Designing a minibinder for a peptidyl-prolyl cis-trans isomerase

The site on this gammaproteobacterial isomerase poses a mixed chemical problem. An exposed strand edge offers backbone hydrogen bonds, while the greasy patches nearby are bordered by polar and charged groups. A binder has to cover the nonpolar surface without leaving those groups short of partners.

The target sequence is MSAKRFLILLYVSDALVTLRVWENQEALPKRIKLGGISVIDSSEPAIGTGSLVTLHFSLALSDGEIIDSTFGKKPAKFRIGDGNMLPGFEAELMGLKNGDGFEKTIPHRNAFGEVNPKNIQRFPIENFKHLLNDDMTATKIGNVISFTDAGGFEIPGVVKKILDKEIVIDFNHPLSGKDIIFKVSILSVLDIDADSVVVKV

The starting binder, 84 residues long, is EEEEVEIFGRPFKITKVFPLSKKGTKRARRRLQLLYQAAQNLYYYRRLAAASGSKVDPENNFYYRLYSLFSRKLEKLEKEEEEE

Co-folded model of the target and the binder:
Amino acid sequence: MSAKRFLILLYVSDALVTLRVWENQEALPKRIKLGGISVIDSSEPAIGTGSLVTLHFSLALSDGEIIDSTFGKKPAKFRIGDGNMLPGFEAELMGLKNGDGFEKTIPHRNAFGEVNPKNIQRFPIENFKHLLNDDMTATKIGNVISFTDAGGFEIPGVVKKILDKEIVIDFNHPLSGKDIIFKVSILSVLDIDADSVVVKV
Amino acid sequence: EEEEVEIFGRPFKITKVFPLSKKGTKRARRRLQLLYQAAQNLYYYRRLAAASGSKVDPENNFYYRLYSLFSRKLEKLEKEEEEE
Repeated sequence: MSAKRFLILLYVSDALVTLRVWENQEALPKRIKLGGISVIDSSEPAIGTGSLVTLHFSLALSDGEIIDSTFGKKPAKFRIGDGNMLPGFEAELMGLKNGDGFEKTIPHRNAFGEVNPKNIQRFPIENFKHLLNDDMTATKIGNVISFTDAGGFEIPGVVKKILDKEIVIDFNHPLSGKDIIFKVSILSVLDIDADSVVVKV
Repeated sequence: EEEEVEIFGRPFKITKVFPLSKKGTKRARRRLQLLYQAAQNLYYYRRLAAASGSKVDPENNFYYRLYSLFSRKLEKLEKEEEEE
């Protein structure tokens, strides 16, 4: 199983990866050259749960504004299911292989989420006056307010609206309700259950 | 002493207010937008990092990457203010 796949993965993935894993040095893995033809032939892994994926990606708004990109920079690395890539984006990677790419619009419900009305809360303005020594600046639309629980966990909110004696604060993520253009180029896929790399250098 | 407020059924204290400057300029509004963008992404990252069994890597995490990007934009904006 794994030794043949390691030889092929090492060959395909670059001699540098081989050398890094095999620091304690035999030469490059001539002895473990298992003829691992099955890995080259038909076992090029497709992305699934637990896969370690190296890729370039970008996130852009519908108007074309790029909000994040790895293109022209260091690629990203994700283990499928680890939470680093949000689920709706991760789902678009499933079944892809090394060399695959795409550009898709991810609907907001599958991206950073819907704007949730329950994340918009009202508070009496009186609750905020104790923090302001000048002017009622906490009551200005657009002000950012930090809230902290007993454990030190902070939640930021933004003043959305001022009513008679209430302040309306929005706790939604700023990308909620926004469709995201997701561009991907897959650079490598490793099957984690393919075992730890046993590299013969 | 700080008063408690209830957010999503849990008690919180109001820690800081980041007010819009008295000028209310386009730049002041942009500064607060960047601050909120950075703060919200850091909050979501911390929620994720606190989850049991999760292996988060800041360099590759969607939320932490956005936090870092908006923080750099905020820093750049603040430098431009000092130079004017």

Every structure and binding outcome here comes from computation, and none has been measured in the laboratory. Each step is compared with the reference, the best design up to that point. Mutations are always in the binder, and target residues are identified as such.

Suppose E3T and F12N are introduced into the binder. What happens to its binding? Probably little changes. In a loop, T3 replaces packing on target H130 with a hydrogen bond to it and touches target N127. On the second strand, N12 loses the phenyl ring's contact with target I155 but bonds to the backbone of target D149. Gains and losses may cancel, and neither mutation is kept.

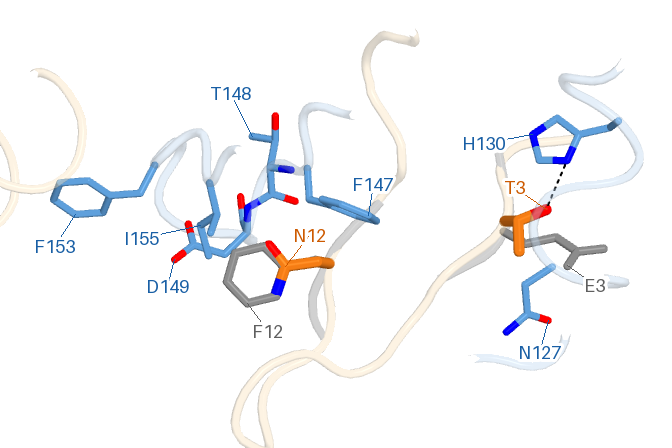
F12N and E3T near target N127, H130, F147, D149 and I155, with old side chains gray, new ones orange and target residues blue. Throughout, dashed lines are the polar contacts of just the one model drawn; the discussion ignores those that don't recur across predictions.

Would F12Y with V56I compromise the binder's hold? Unlikely; the predicted hold stays about the same, as does the reference. Y12 covers target F147, T148, D149 and I155 just as phenylalanine does, with no evident use for its hydroxyl. Loop residue I56 rests on target G83, where valine only grazes target D82 and N84.

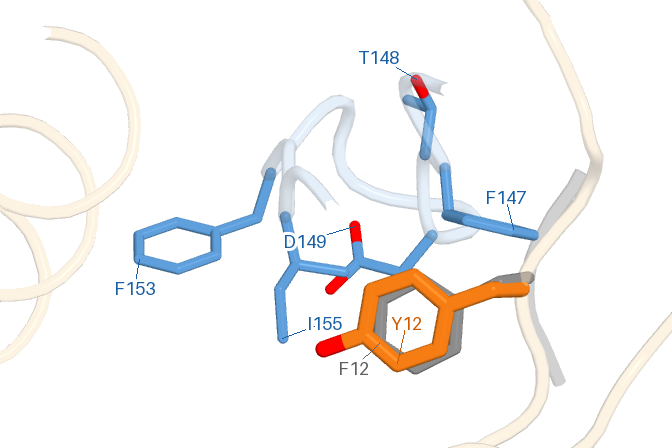
F12Y beside target F147, T148, D149 and I155.

Do R10E and K13A together hurt or help? Neither, by prediction, and they are set aside. Reversing the charge at strand position 10 removes a salt bridge to target D149, which appears dispensable. A13 still pairs with target T148 through the backbone, a bond that needs no long side chain.

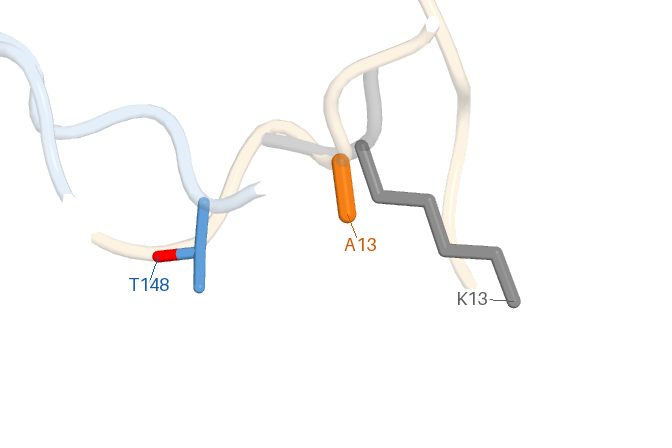
K13A next to target T148.

What if the first helix receives R47I and L48I? Modelled binding hardly moves, so the reference stands. I47 lies against target F153 as arginine does, suggesting that either hydrocarbon surface serves. Position 48 only brushes target G83 with either isomer.

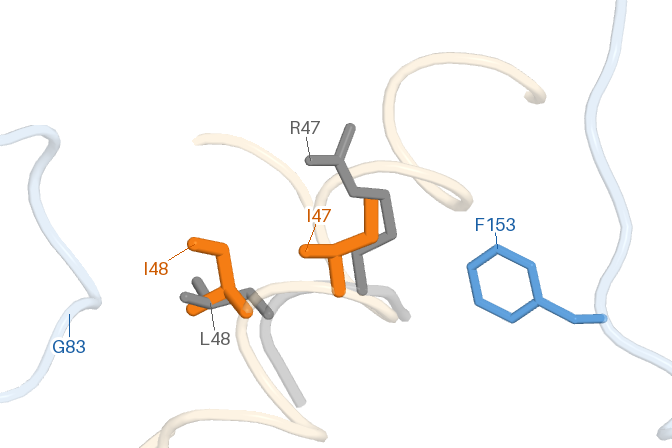
R47I and L48I with target G83 and F153.

Would N60D with N61Y loosen the binder's grip? Yes, it is predicted to weaken greatly, and the pair is dropped. In the reference, loop residue N60 packs on target A76 and K77 and bonds to the latter's backbone, while N61 bonds to target N84. The variant cannot be placed reliably. Replacing these small amides with an acid and a bulky ring may disrupt the loop, though either change could be responsible.

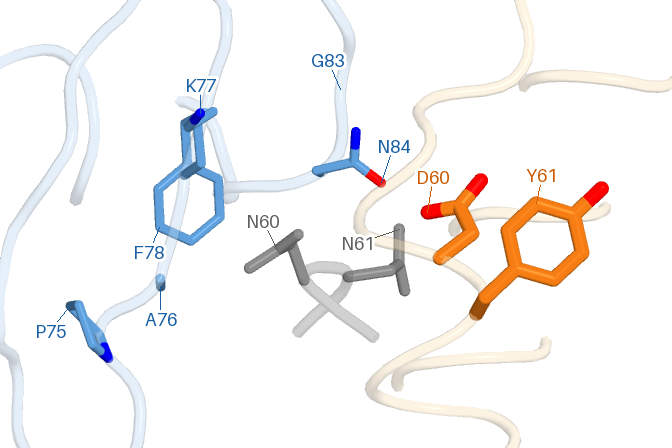
N60D and N61Y laid onto the reference pose, near target A76, K77, F78 and N84.

Say whether V17L with L69Y hurts or helps. It helps predicted binding, and this variant becomes the reference. On the second strand, L17 keeps valine's contacts with target L131, A138 and I145 and also reaches target T137 and N143. On the second helix, Y69 leaves target D68 to pack on target I67 and hydrogen-bond with target E65 and the I66 backbone. A ring with a polar tip plausibly suits that mixed surface. Binder S21 and K22 also gain backbone bonds to target K140. Neither mutation can take sole credit.

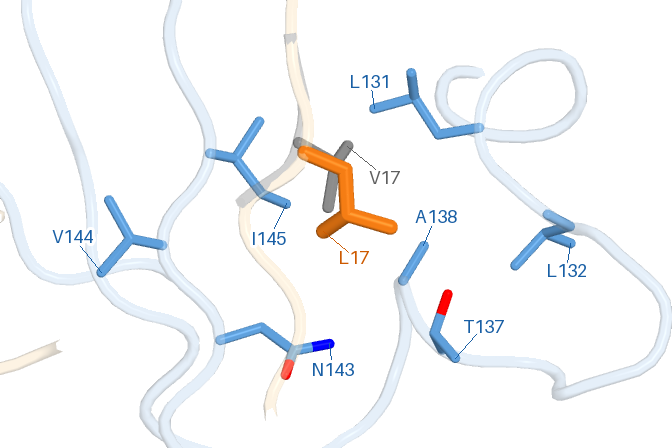
V17L among target L131, T137, A138, N143 and I145.

Suppose E2P and K55R come next. How does binding respond? Probably very little, and neither is retained. P2 merely skims target H130, where glutamate has no lasting contact. Lysine 55 grazes target N84, whereas R55 packs on target D82 and bonds with target G81 and N84. These extra loop contacts bring no apparent benefit.

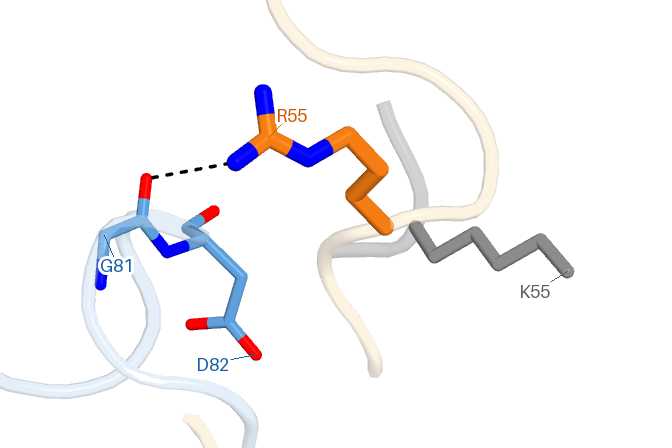
K55R beside target G81 and D82.

Would K22D with Y63F weaken the interaction? Unlikely; the computed result is similar, leaving the reference unchanged. D22 gives up the loop's backbone bond from that position to target K140. In the second helix, F63 packs on target L86 and F112 just as tyrosine does, so the ring seems to matter more than the hydroxyl.

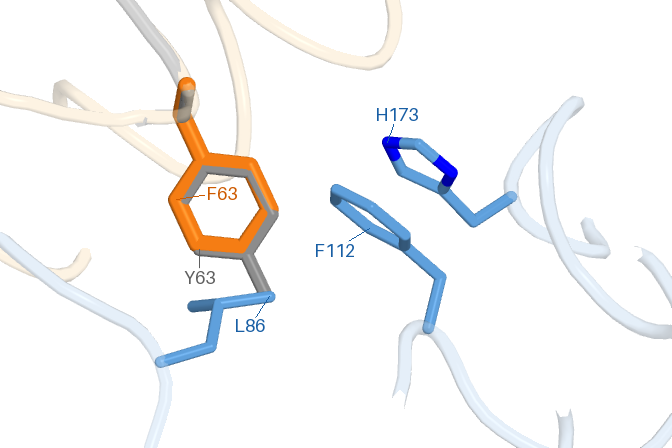
Y63F near target L86, F112 and H173.

Do K13W and Y43K hurt or help? They hurt predicted binding badly and are discarded. In the reference, K13 pairs with the backbone of target T148, and helix residue Y43 covers target F153, E154 and I155. No dependable pose emerges for the variant. Putting a charge on that largely greasy patch is a plausible cause, but the bulky tryptophan may also interfere.

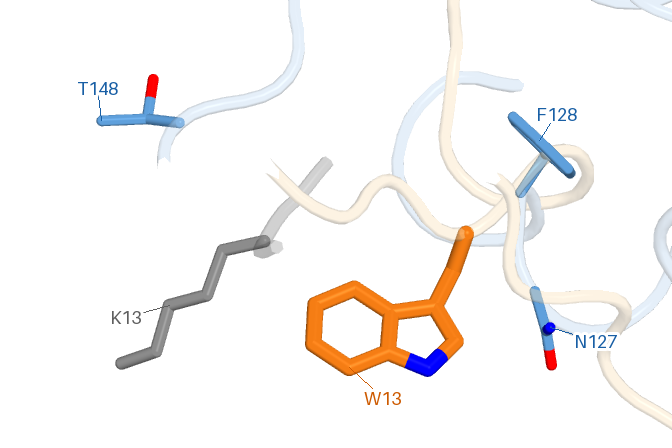
K13W laid onto the reference pose, with target N127, F128 and T148.

Imagine introducing K16Q and L66Y. What becomes of binding? It likely weakens sharply, so the reference stays. Q16 preserves the strand's backbone bond to target S146. In the second helix, Y66 keeps leucine's contact with target F112, exchanges target I67 for L59 and D68, and hydrogen-bonds to that aspartate. Binder R65 meanwhile stops packing on target D68. The larger ring may crowd this pocket, although its effect is not isolated.

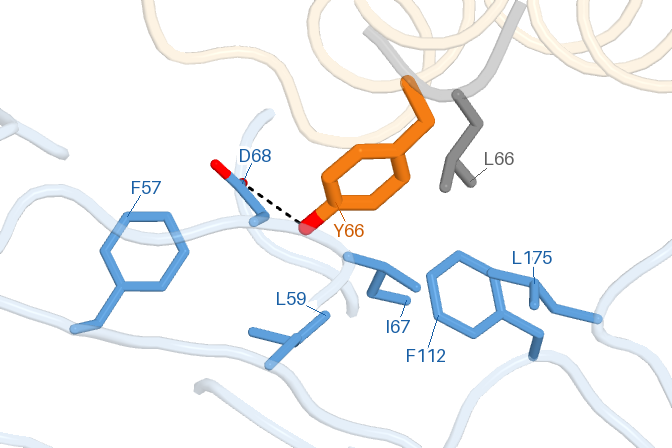
L66Y among target L59, I67, D68 and F112.

Would E4D with L17I compromise the hold? Probably not; the prediction is about level, and the pair is not adopted. Neither acid at loop position 4 engages the target steadily. I17 touches target L131, A138 and I145 but loses T137 and N143, suggesting that leucine's extra reach is not essential.

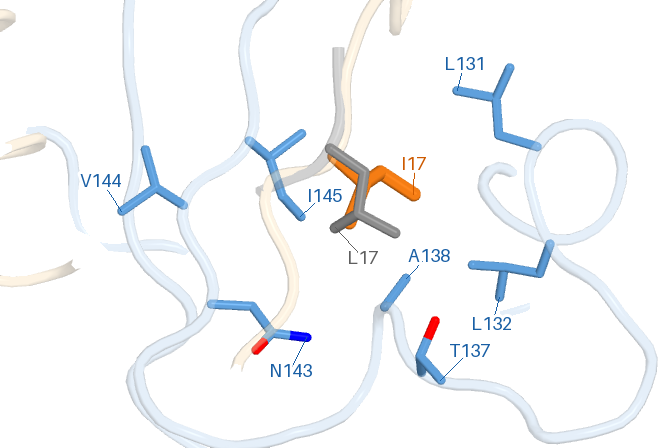
L17I near target L131, T137, A138, N143 and I145.

Say whether K13R with L48M helps or hurts. Neither, as modelled, and the reference carries on. R13 maintains the backbone pairing with target T148, as lysine and alanine do. Flexible M48 only grazes target G83 and L86, whereas leucine rests on G83.

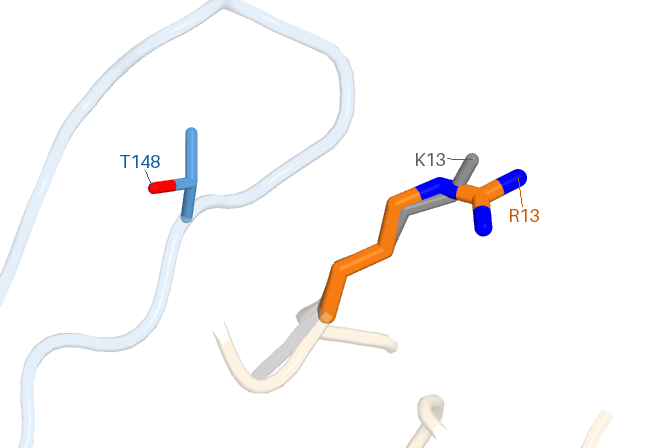
K13R beside target T148.

Suppose the first helix takes R46I and L48F. What follows? Binding is expected to fall steeply, and both are left behind. Position 46 loses target F153 and meets target I8 instead, while F48 loses target G83 and finds no steady partner. The bonds from binder S21 and K22 to target K140 vanish too. Such scattered changes suggest a shifted pose, without showing which mutation causes it.

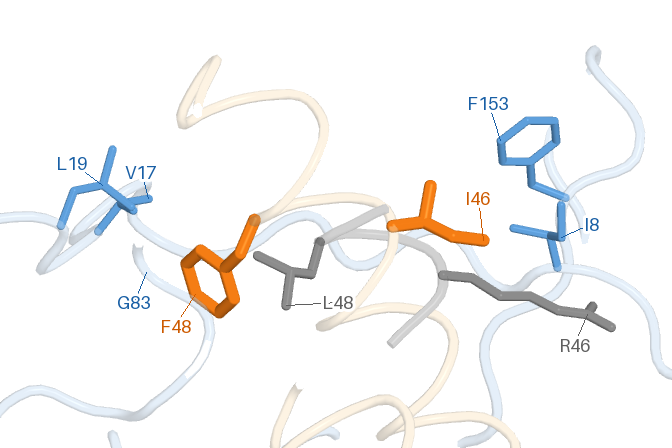
L48F and R46I with target I8, G83 and F153.

Would Q40F with R65S undermine binding? Yes, severely in the prediction, so neither is kept. In the first helix, Q40 bonds to the backbones of target P156 and F171; F40 packs against these and their neighbors but cannot make those bonds. In the second helix, S65 hydrogen-bonds to target D68 but loses arginine's salt bridge to it and the packing on target F57. Binder R72 also approaches the like charge of target K73. A rigid ring, the shortened side chain or both could be costly.

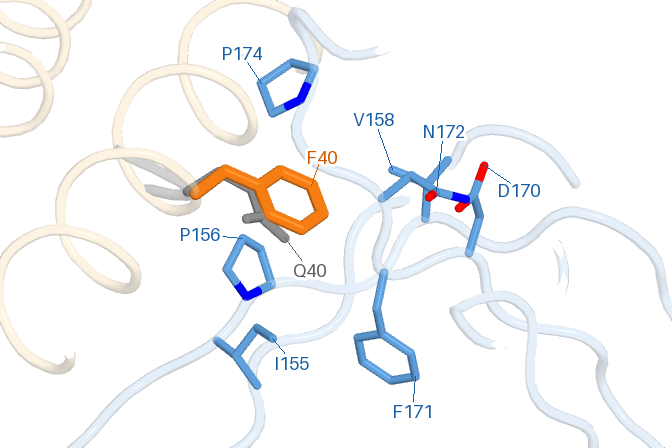
Q40F near target P156, F171, N172 and P174.

Does I14P with Q40M hurt or help? It helps, according to the prediction, and becomes the new reference. On the second strand, P14 keeps target F128 and F147, loses N127 and L131, and gains packing and a backbone hydrogen bond with target H130. M40 gives up glutamine's hydrogen bonds and nestles among target I155, P156, F171, H173 and P174. A flexible nonpolar chain may fit here better than a phenyl ring, but the gain belongs to the pair.

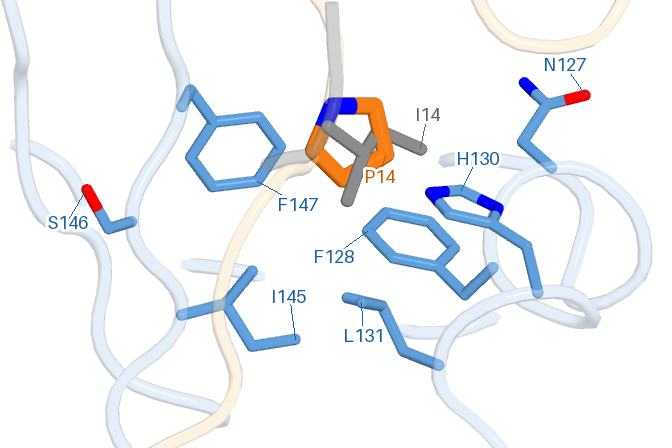
I14P among target N127, F128, H130, L131 and F147.

What happens if I7L and N61D are introduced? Predicted binding drops a long way, and the reference is retained. On the first strand, L7 keeps target F147 and F171 but trades I155 for F123. D61 loses the loop's backbone bond and packing with target N84, barely reaching it or target F78. Both replacements of N61 accompany large losses, which suggests it matters, though neither is tested alone.

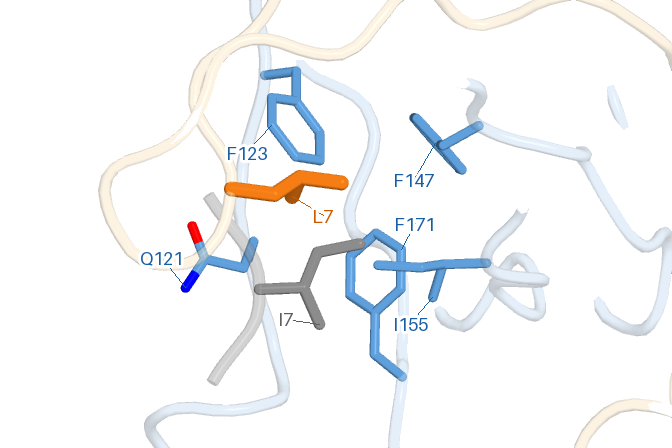
I7L beside target F123, F147, I155 and F171.

Would F18W with Q37R compromise the binder's hold? Unlikely; the modelled hold is much the same, and they are not carried forward. Strand residue W18 preserves pairing and packing with target V144 and adds a hydrogen bond to target S146. Helix residue R37 still lies on target P174 but sits near the positive target K178, possibly offsetting any gain.

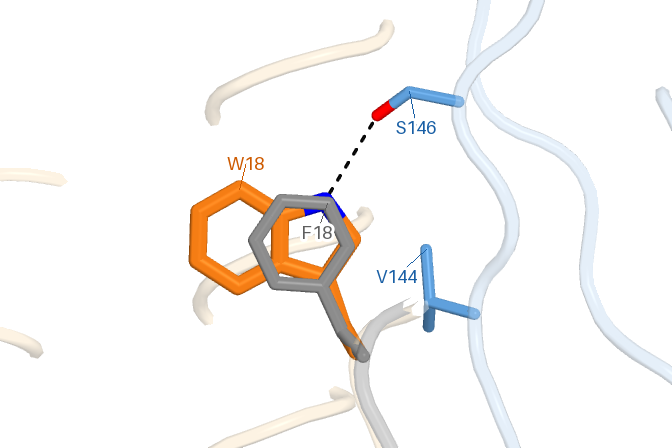
F18W with target V144 and S146.

The best design overall carries I14P, V17L, Q40M and L69Y. It is predicted to bind better than the start, with a confidently modelled interface.

Its sequence is EEEEVEIFGRPFKPTKLFPLSKKGTKRARRRLQLLYQAAMNLYYYRRLAAASGSKVDPENNFYYRLYSYFSRKLEKLEKEEEEE

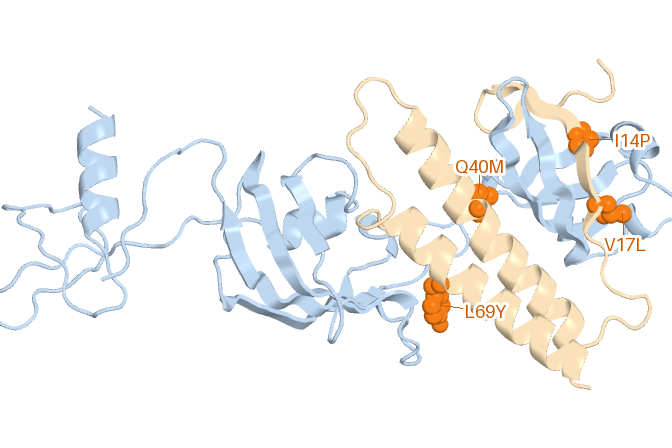
The final complex, with the target pale blue, the binder pale orange and side chains that differ from the start as orange spheres.

The predictions favor a binder whose residues 13 to 18 pair with target V144, S146 and T148 through the backbone, with nonpolar side chains at 14 and 17. They favor I7 against target F147 and F171, flexible M40 beside target P156, and Y43 and R46 over target F153. On the second helix, F62 fills the hydrophobic pocket around target F57, F78 and L86, with a ring at 63 and leucine at 66 against target F112. R65 and Y69 supply polar partners for target D68 and E65, and the small amides at 60 and 61 hold the loop against target K77 and N84.

Judging from paired mutations, the predictions argue against replacing those amides, placing lysine at 43, shortening R46 or R65, swapping I7 for leucine, or adding bulky rings at 13, 40, 48 or 66. Extra contacts at the margins do not by themselves promise better predicted binding.